# Swapping side chains in a minibinder for ribosomal protein bL21m

The target is large ribosomal subunit protein bL21m from Piptocephalidaceae.

Target sequence: MSSSSSSLPADIQEAAQLLREQKNHYAVIEIMGRSFLVTKNDIVVVDHLRHAQVGDILEFDRIREIGSMDYTLYGKPVVDPRMVRVRATVIEEPKSSEIIKIKFKKRKNYHRRLRYRHHYTLLRISEVEMLPAN

Starting binder: EEKLSEEEAREIFEEELEILEERYGKEFGELEFEYNEEEDYATAVVTSKDGKLRLYFLLYDKDGNPYVNIIRKRLQ

The predicted pose of the binder on its target:
């Protein structure tokens, strides 16, 4: 009703509060079009994030789901960001060992060697939380 | 235009409920539907006929697109 700019409907707020009071929340987050099921302290490996550095704290804006033992909140396409917070810290930016690909083309007796390394970002999930209603 | 009508909101919830009935293998009762035109949202609450699940639906508009959030509560 009234000063609604900051509040969710009462039924939803109550259900969300009960979810928040449960232990051991998980979330399904979306990073660069891929979904990850995460809990606090999990390590997630993603393709290198160009604009992030080790030590950076990332807050995810696309949370598909957050849940607990008895309650689950799903979003289609995502959960209302006023209800959820998932954060991670960038801990490493490793590169894979050098990979050598050898391609052959049958009729040309063609031999081509490709050399590359995959570059990753490792994230440690620091927070998976339902946010309180005010 | 941008606003969802009451009828459209009810249809969205009914479609989502049908999907969830199949997923959970359960029949649900009547949606306790509420529509708030001024705040541009809709909600619904429904309980499975076996009394073991309750679903809370929220529909709101963001940038002209409908967003549905669903809380599932186990009652046992």
């Amino acid at each position: 009703m009234s000063s609604s700019s900051s509040s969710l409907p009462a039924d939803i707020q109550e259900a969300a509060q009960l979810l928040r009071e449960q232990k051991n929340h998980y979330a399904v987050i979306e990073i660069m079009g891929r979904s990850f099921l995460v809990t606090k302290n999990d390590i997630v490996v993603v393709d290198h994030l160009r604009h992030a550095q080790v030590g950076d704290i990332l807050e995810f804006d696309r949370i598909r789901e957050i849940g607990s033992m008895d309650y689950t909140l799903y979003g289609k396409p995502v959960v209302d960001p006023r209800m959820v917070r998932v954060r991670a810290t960038v801990i490493e930016e490793p590169k894979s060992s050098e990979i050598i690909k050898i391609k052959f083309k049958k009729r040309k007796n063609y031999h081509r060697r490709l050399r590359y390394r995959h570059h990753y970002t490792l994230l440690r999930i620091s927070e998976v939380e339902m946010l309180p209603a005010n | 235009e941008e606003k969802l009508s009451e009828e459209e909101a009810r249809e969205i919830f009914e479609e989502e409920l049908e999907i969830l009935e199949e997923r959970y293998g359960k029949e649900f009762g009547e949606l306790e539907f509420e529509y708030n035109e001024e705040e541009d949202y809709a909600t619904a609450v429904v309980t499975s006929k076996d009394g073991k699940l309750r679903l809370y639906f929220l529909l709101y508009d963001k940038d002209g697109n409908p967003y549905v959030n669903i809380i599932r509560k186990r009652l046992q």

All structures and binding effects here are computed predictions, not experimental measurements.

## 1. N69→W

Q: N69, on the binder's fourth strand, touches target L73 and V79 and hydrogen-bonds to the backbone of V78 and D80. What does tryptophan do here?

A: The design comes out behind in the prediction. W69 reaches target I12, L73, D80 and M83, but the backbone hydrogen bonds disappear. Extra hydrophobic contact apparently cannot replace them, and the starting binder remains the baseline.

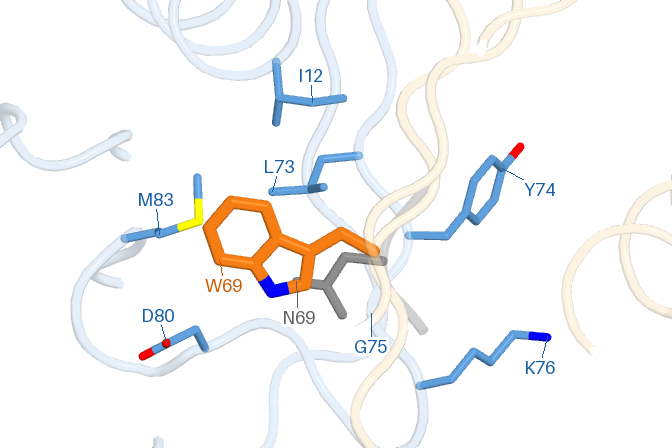
N69→W beside target I12, L73, D80 and M83, with the old side chain gray, the new one orange and target residues blue. The close-ups each come from a single predicted structure, whose polar contacts are dashed; the discussion ignores those that don't recur across predictions.

## 2. I71→V

Q: On the same strand, binder I71 rests against target A15, A16 and L73. What if it shrinks to valine?

A: Predicted affinity is lower. V71 keeps A15 and L73 but loses A16, suggesting that this hydrophobic patch needs isoleucine's extra carbon to fill it.

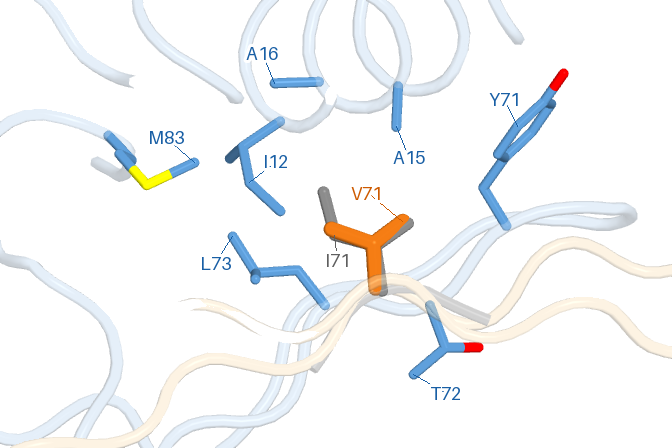
I71→V with target A15, A16 and L73.

## 3. N69→Q

Q: Binder N69 hydrogen-bonds to the target backbone at V78 and D80. How does the longer amide of glutamine fare?

A: The modelled interaction gets stronger, making this the baseline. Q69 keeps those bonds and lies against V79 and D80, though it leaves L73. Binder Y60 now hydrogen-bonds to D80 as well. The added length may let the amide meet this target loop more comfortably.

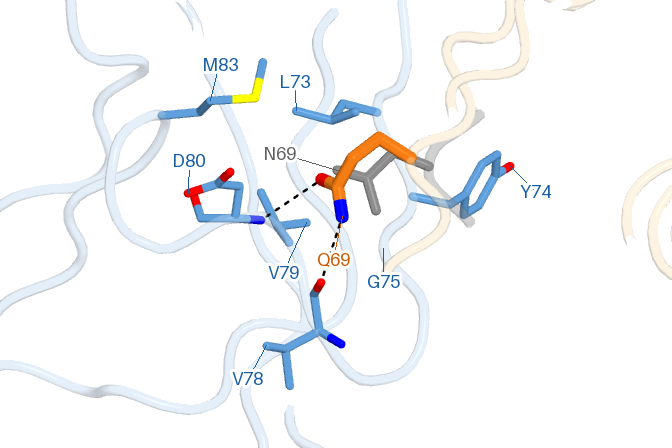
N69→Q with target V78, V79 and D80.

## 4. E39→D

Q: E39, in a binder loop, only grazes target M1 and S3. Does shortening it to aspartate matter?

A: The prediction is essentially unchanged, so the swap is dropped. D39 has no lasting target contact, and the original brush with the N-terminus probably contributes little.

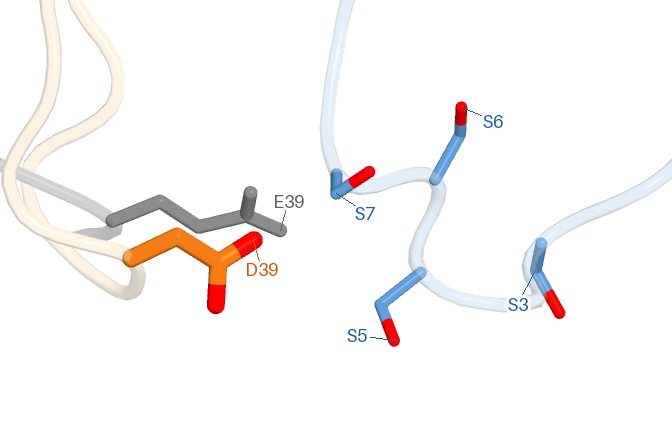
E39→D near target S3, S5, S6 and S7.

## 5. Q69→L

Q: Binder Q69 hydrogen-bonds to the backbone of target V78 and D80. What happens with nonpolar leucine?

A: This is a poorer predicted binder. L69 touches target L73 and M83 but cannot make those bonds. Target D80 also loses its hydrogen bond to binder Y60, while gaining a salt bridge with binder K62. As with tryptophan, trading the amide for hydrophobic contact seems costly.

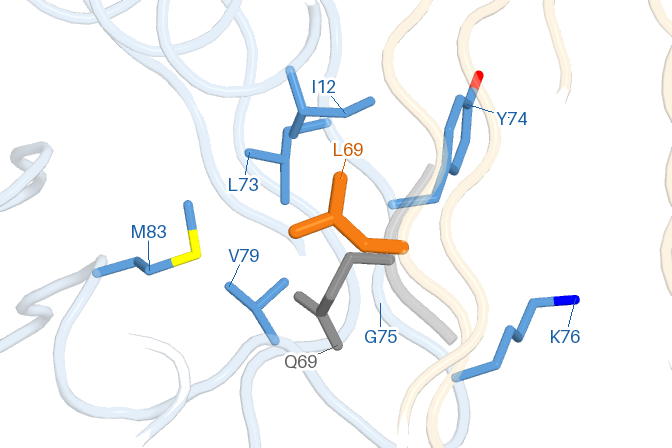
Q69→L with target L73, V79 and M83.

## 6. K73→E

Q: Binder K73, on the fourth strand, lies against target Y71. What follows from reversing its charge?

A: The design comes out ahead in the prediction and becomes the baseline. E73 stays against Y71 and adds a hydrogen bond to it, while binder R74 gains one to the backbone of target M69. A carboxylate is a good acceptor for a tyrosine hydroxyl, which plausibly explains the gain.

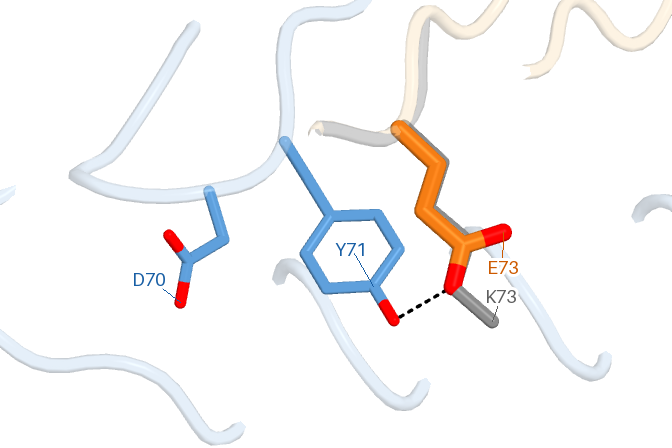
K73→E with target D70 and Y71.

## 7. T43→I

Q: T43, on the binder's second strand, touches target P9. What does the larger, nonpolar isoleucine bring?

A: Predicted affinity stays about level, and T43 is kept. I43 touches target P9 and I12, while binder L58 shifts from P9 to L8. The contacts seem to be rearranged without net benefit.

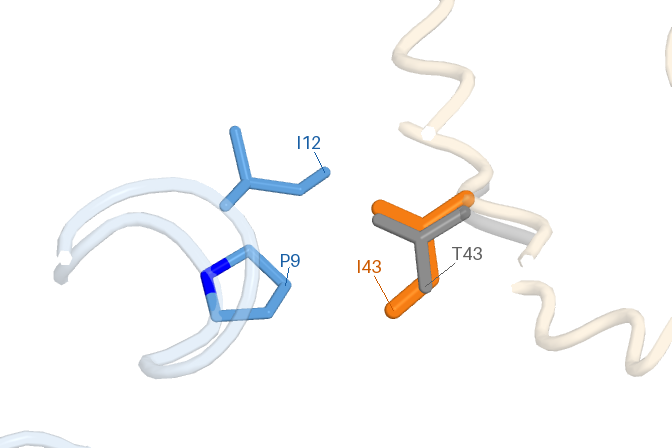
T43→I with target P9 and I12.

## 8. Y60→Q

Q: Y60, on the binder's third strand, hydrogen-bonds to target D80. What if it becomes glutamine?

A: The modelled interaction gets weaker. Q60 finds no stable partner, and binder L58 loses target P9 and I12, although binder E39 and Y41 pick up target S7. Glutamine may be too short and flexible to present a donor where tyrosine does.

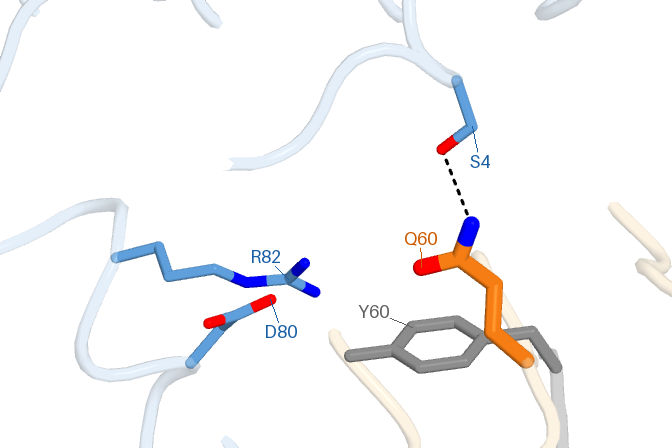
Y60→Q with target S4, D80 and R82.

## 9. E16→Y

Q: E16, in the binder's first helix, lies against target K76 and forms a salt bridge with it. How does tyrosine compare?

A: The prediction barely moves, so the baseline stands. Y16 still touches K76 without the salt bridge, suggesting that this charge pairing adds little.

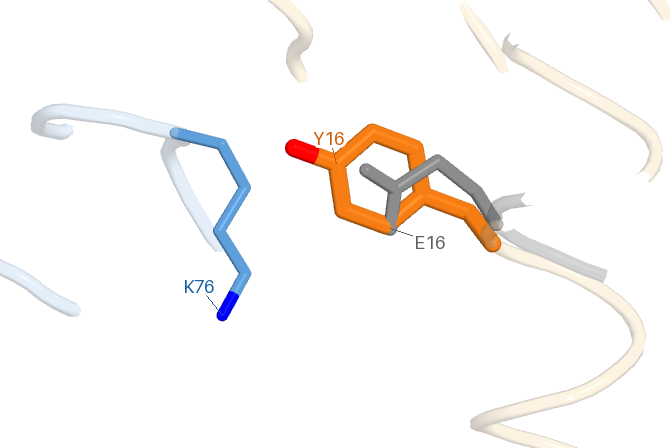
E16→Y with target K76.

## 10. I71→R

Q: Binder I71 sits against target A15, A16 and L73. What is the effect of arginine?

A: The design falls far behind in the prediction, with no reliable binding arrangement from which to read contacts. A long, charged side chain probably cannot be buried among these nonpolar residues.

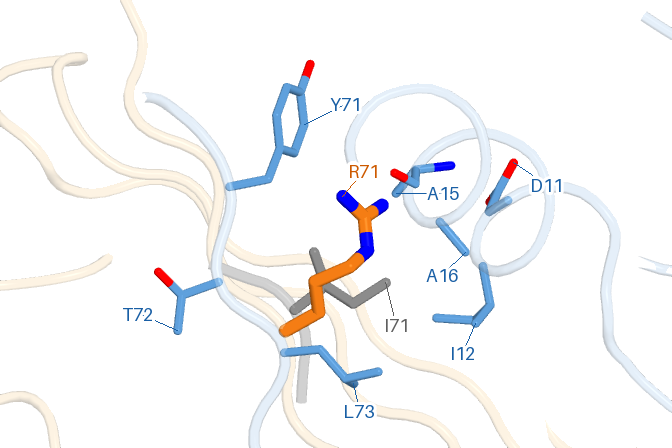
I71→R laid onto the baseline's pose, with target A15, A16 and L73.

## 11. Y56→E

Q: Y56, on the binder's third strand, contacts I12 and A15 in a target helix. What does glutamate do there?

A: Predicted affinity is much lower, and the binder cannot be placed with confidence. One likely cause is that the swap brings a negative charge close to target D11 and a nonpolar surface.

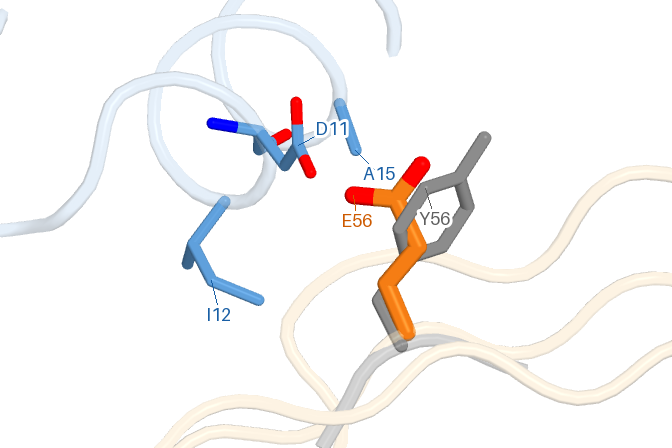
Y56→E laid onto the baseline's pose, with target D11, I12 and A15.

## 12. Y56→K

Q: And if binder Y56, against target I12 and A15, becomes lysine?

A: The design is about even with the baseline in the prediction and is not kept. K56 only skims target D11, I12 and A15, while binder Y41 and Y60 gain contact with target M1. The ring thus appears replaceable, and the contrast with glutamate points to the sign of the charge near D11.

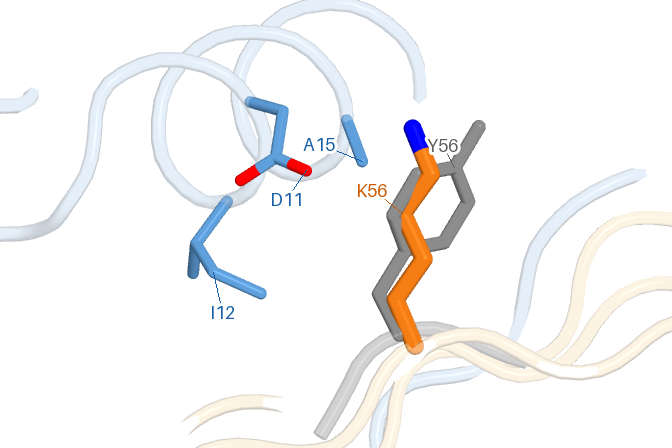
Y56→K with target D11, I12 and A15.

## 13. I70→W

Q: Binder I70, on the fourth strand, pairs with target Y74 through a backbone hydrogen bond. Does tryptophan change things?

A: Predicted affinity is much the same, and I70 stays. W70 keeps the bond and leans against Y74. Binder Y41 and T43 lose target P9 as binder R54 and Y56 engage it, so gains and losses may cancel.

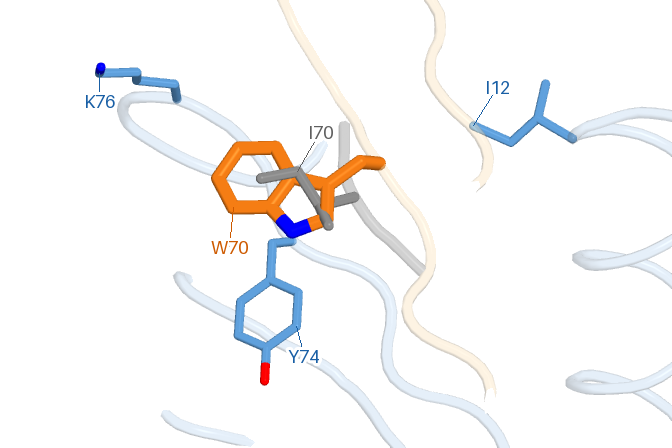
I70→W with target I12, Y74 and K76.

## 14. E16→S

Q: What if binder E16, the salt-bridge partner of target K76, is cut back to serine?

A: The modelled interaction holds steady, leaving the baseline in place. S16 hardly reaches K76. Together with the tyrosine result, this suggests that neither charge nor bulk is needed here.

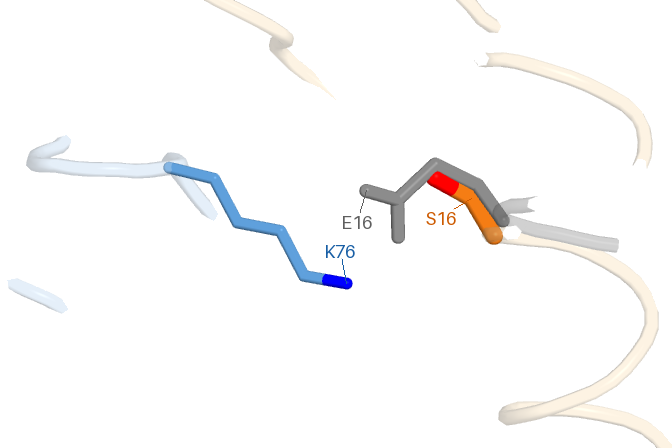
E16→S with target K76.

## 15. R74→Q

Q: Binder R74, on the fourth strand, hydrogen-bonds to the backbone of target M69, touches D70 and pairs with its backbone. How does glutamine do?

A: It is an equally good predicted binder, or nearly so, and R74 is retained. Q74 loses the M69 bond but keeps its hold on D70, which is probably the more important part.

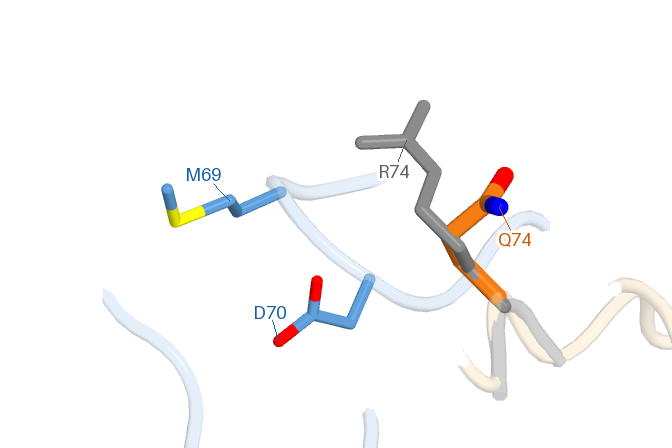
R74→Q with target M69 and D70.

## 16. I70→E

Q: Binder I70 bonds to target Y74 backbone to backbone. What happens when it becomes glutamate?

A: The prediction shows no real change, and the baseline stays. E70 keeps the bond, while binder R72 trades its side-chain hydrogen bond to target T72 for contact with Y74. Position 70 seems to work mainly through its backbone.

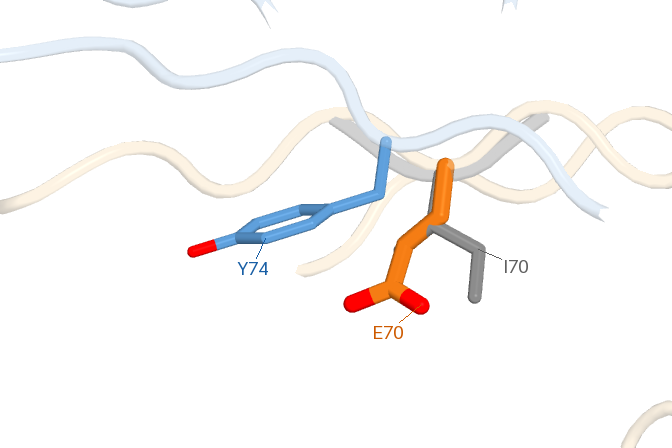
I70→E with target Y74.

## 17. T43→V

Q: Binder T43 touches target P9. What comes of valine, which replaces its hydroxyl with a methyl group?

A: Predicted affinity is higher, and the swap is kept. V43 touches target L8 and P9. Binder E32, E34 and V45 also gather around L8, although binder L58 loses P9 and I12. Since isoleucine brings no gain, compact size may matter as much as hydrophobicity.

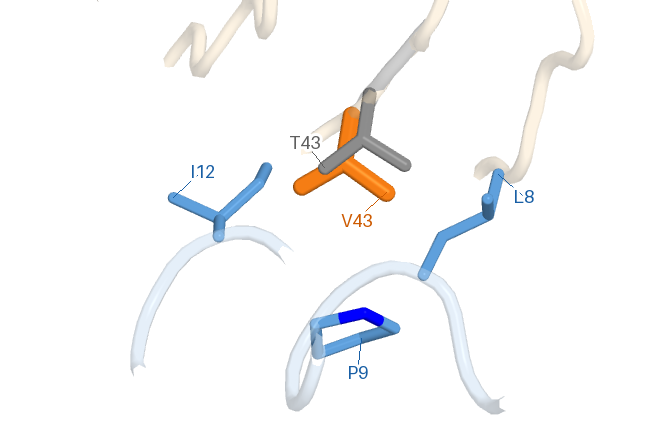
T43→V with target L8, P9 and I12.

## What this target wants

The best design carries N69→Q, K73→E and T43→V. It is a far better predicted binder than the start, with a confidently modelled interface.

Final binder: EEKLSEEEAREIFEEELEILEERYGKEFGELEFEYNEEEDYAVAVVTSKDGKLRLYFLLYDKDGNPYVQIIRERLQ

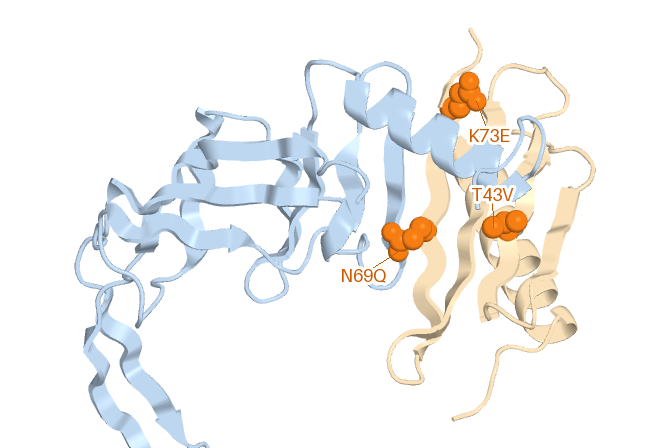
The final complex, with the target pale blue, the binder pale orange and side chains that differ from the start shown as orange spheres.

The predictions favor keeping the binder's fourth strand paired with the target, with binder positions 68, 70, 72 and 74 bonding to the backbones of target K76, Y74, T72 and D70. Between them, side chains matter. Position 69 does best with glutamine, which hydrogen-bonds to the backbone of target V78 and D80. Position 71 favors isoleucine against target A15, A16 and L73, and position 73 favors glutamate beside target Y71.

Elsewhere on the binder, the predictions favor tyrosine at 60, reaching target D80, and a compact nonpolar valine at 43, against target L8 and P9. Binder positions 16, 39, 70 and 74 tolerate the swaps tried.

The changes to avoid are hydrophobic replacements at 69, a shorter side chain at 71 and glutamine at 60. The largest predicted losses come from arginine at 71, in the hydrophobic patch, and glutamate at 56, beside target D11.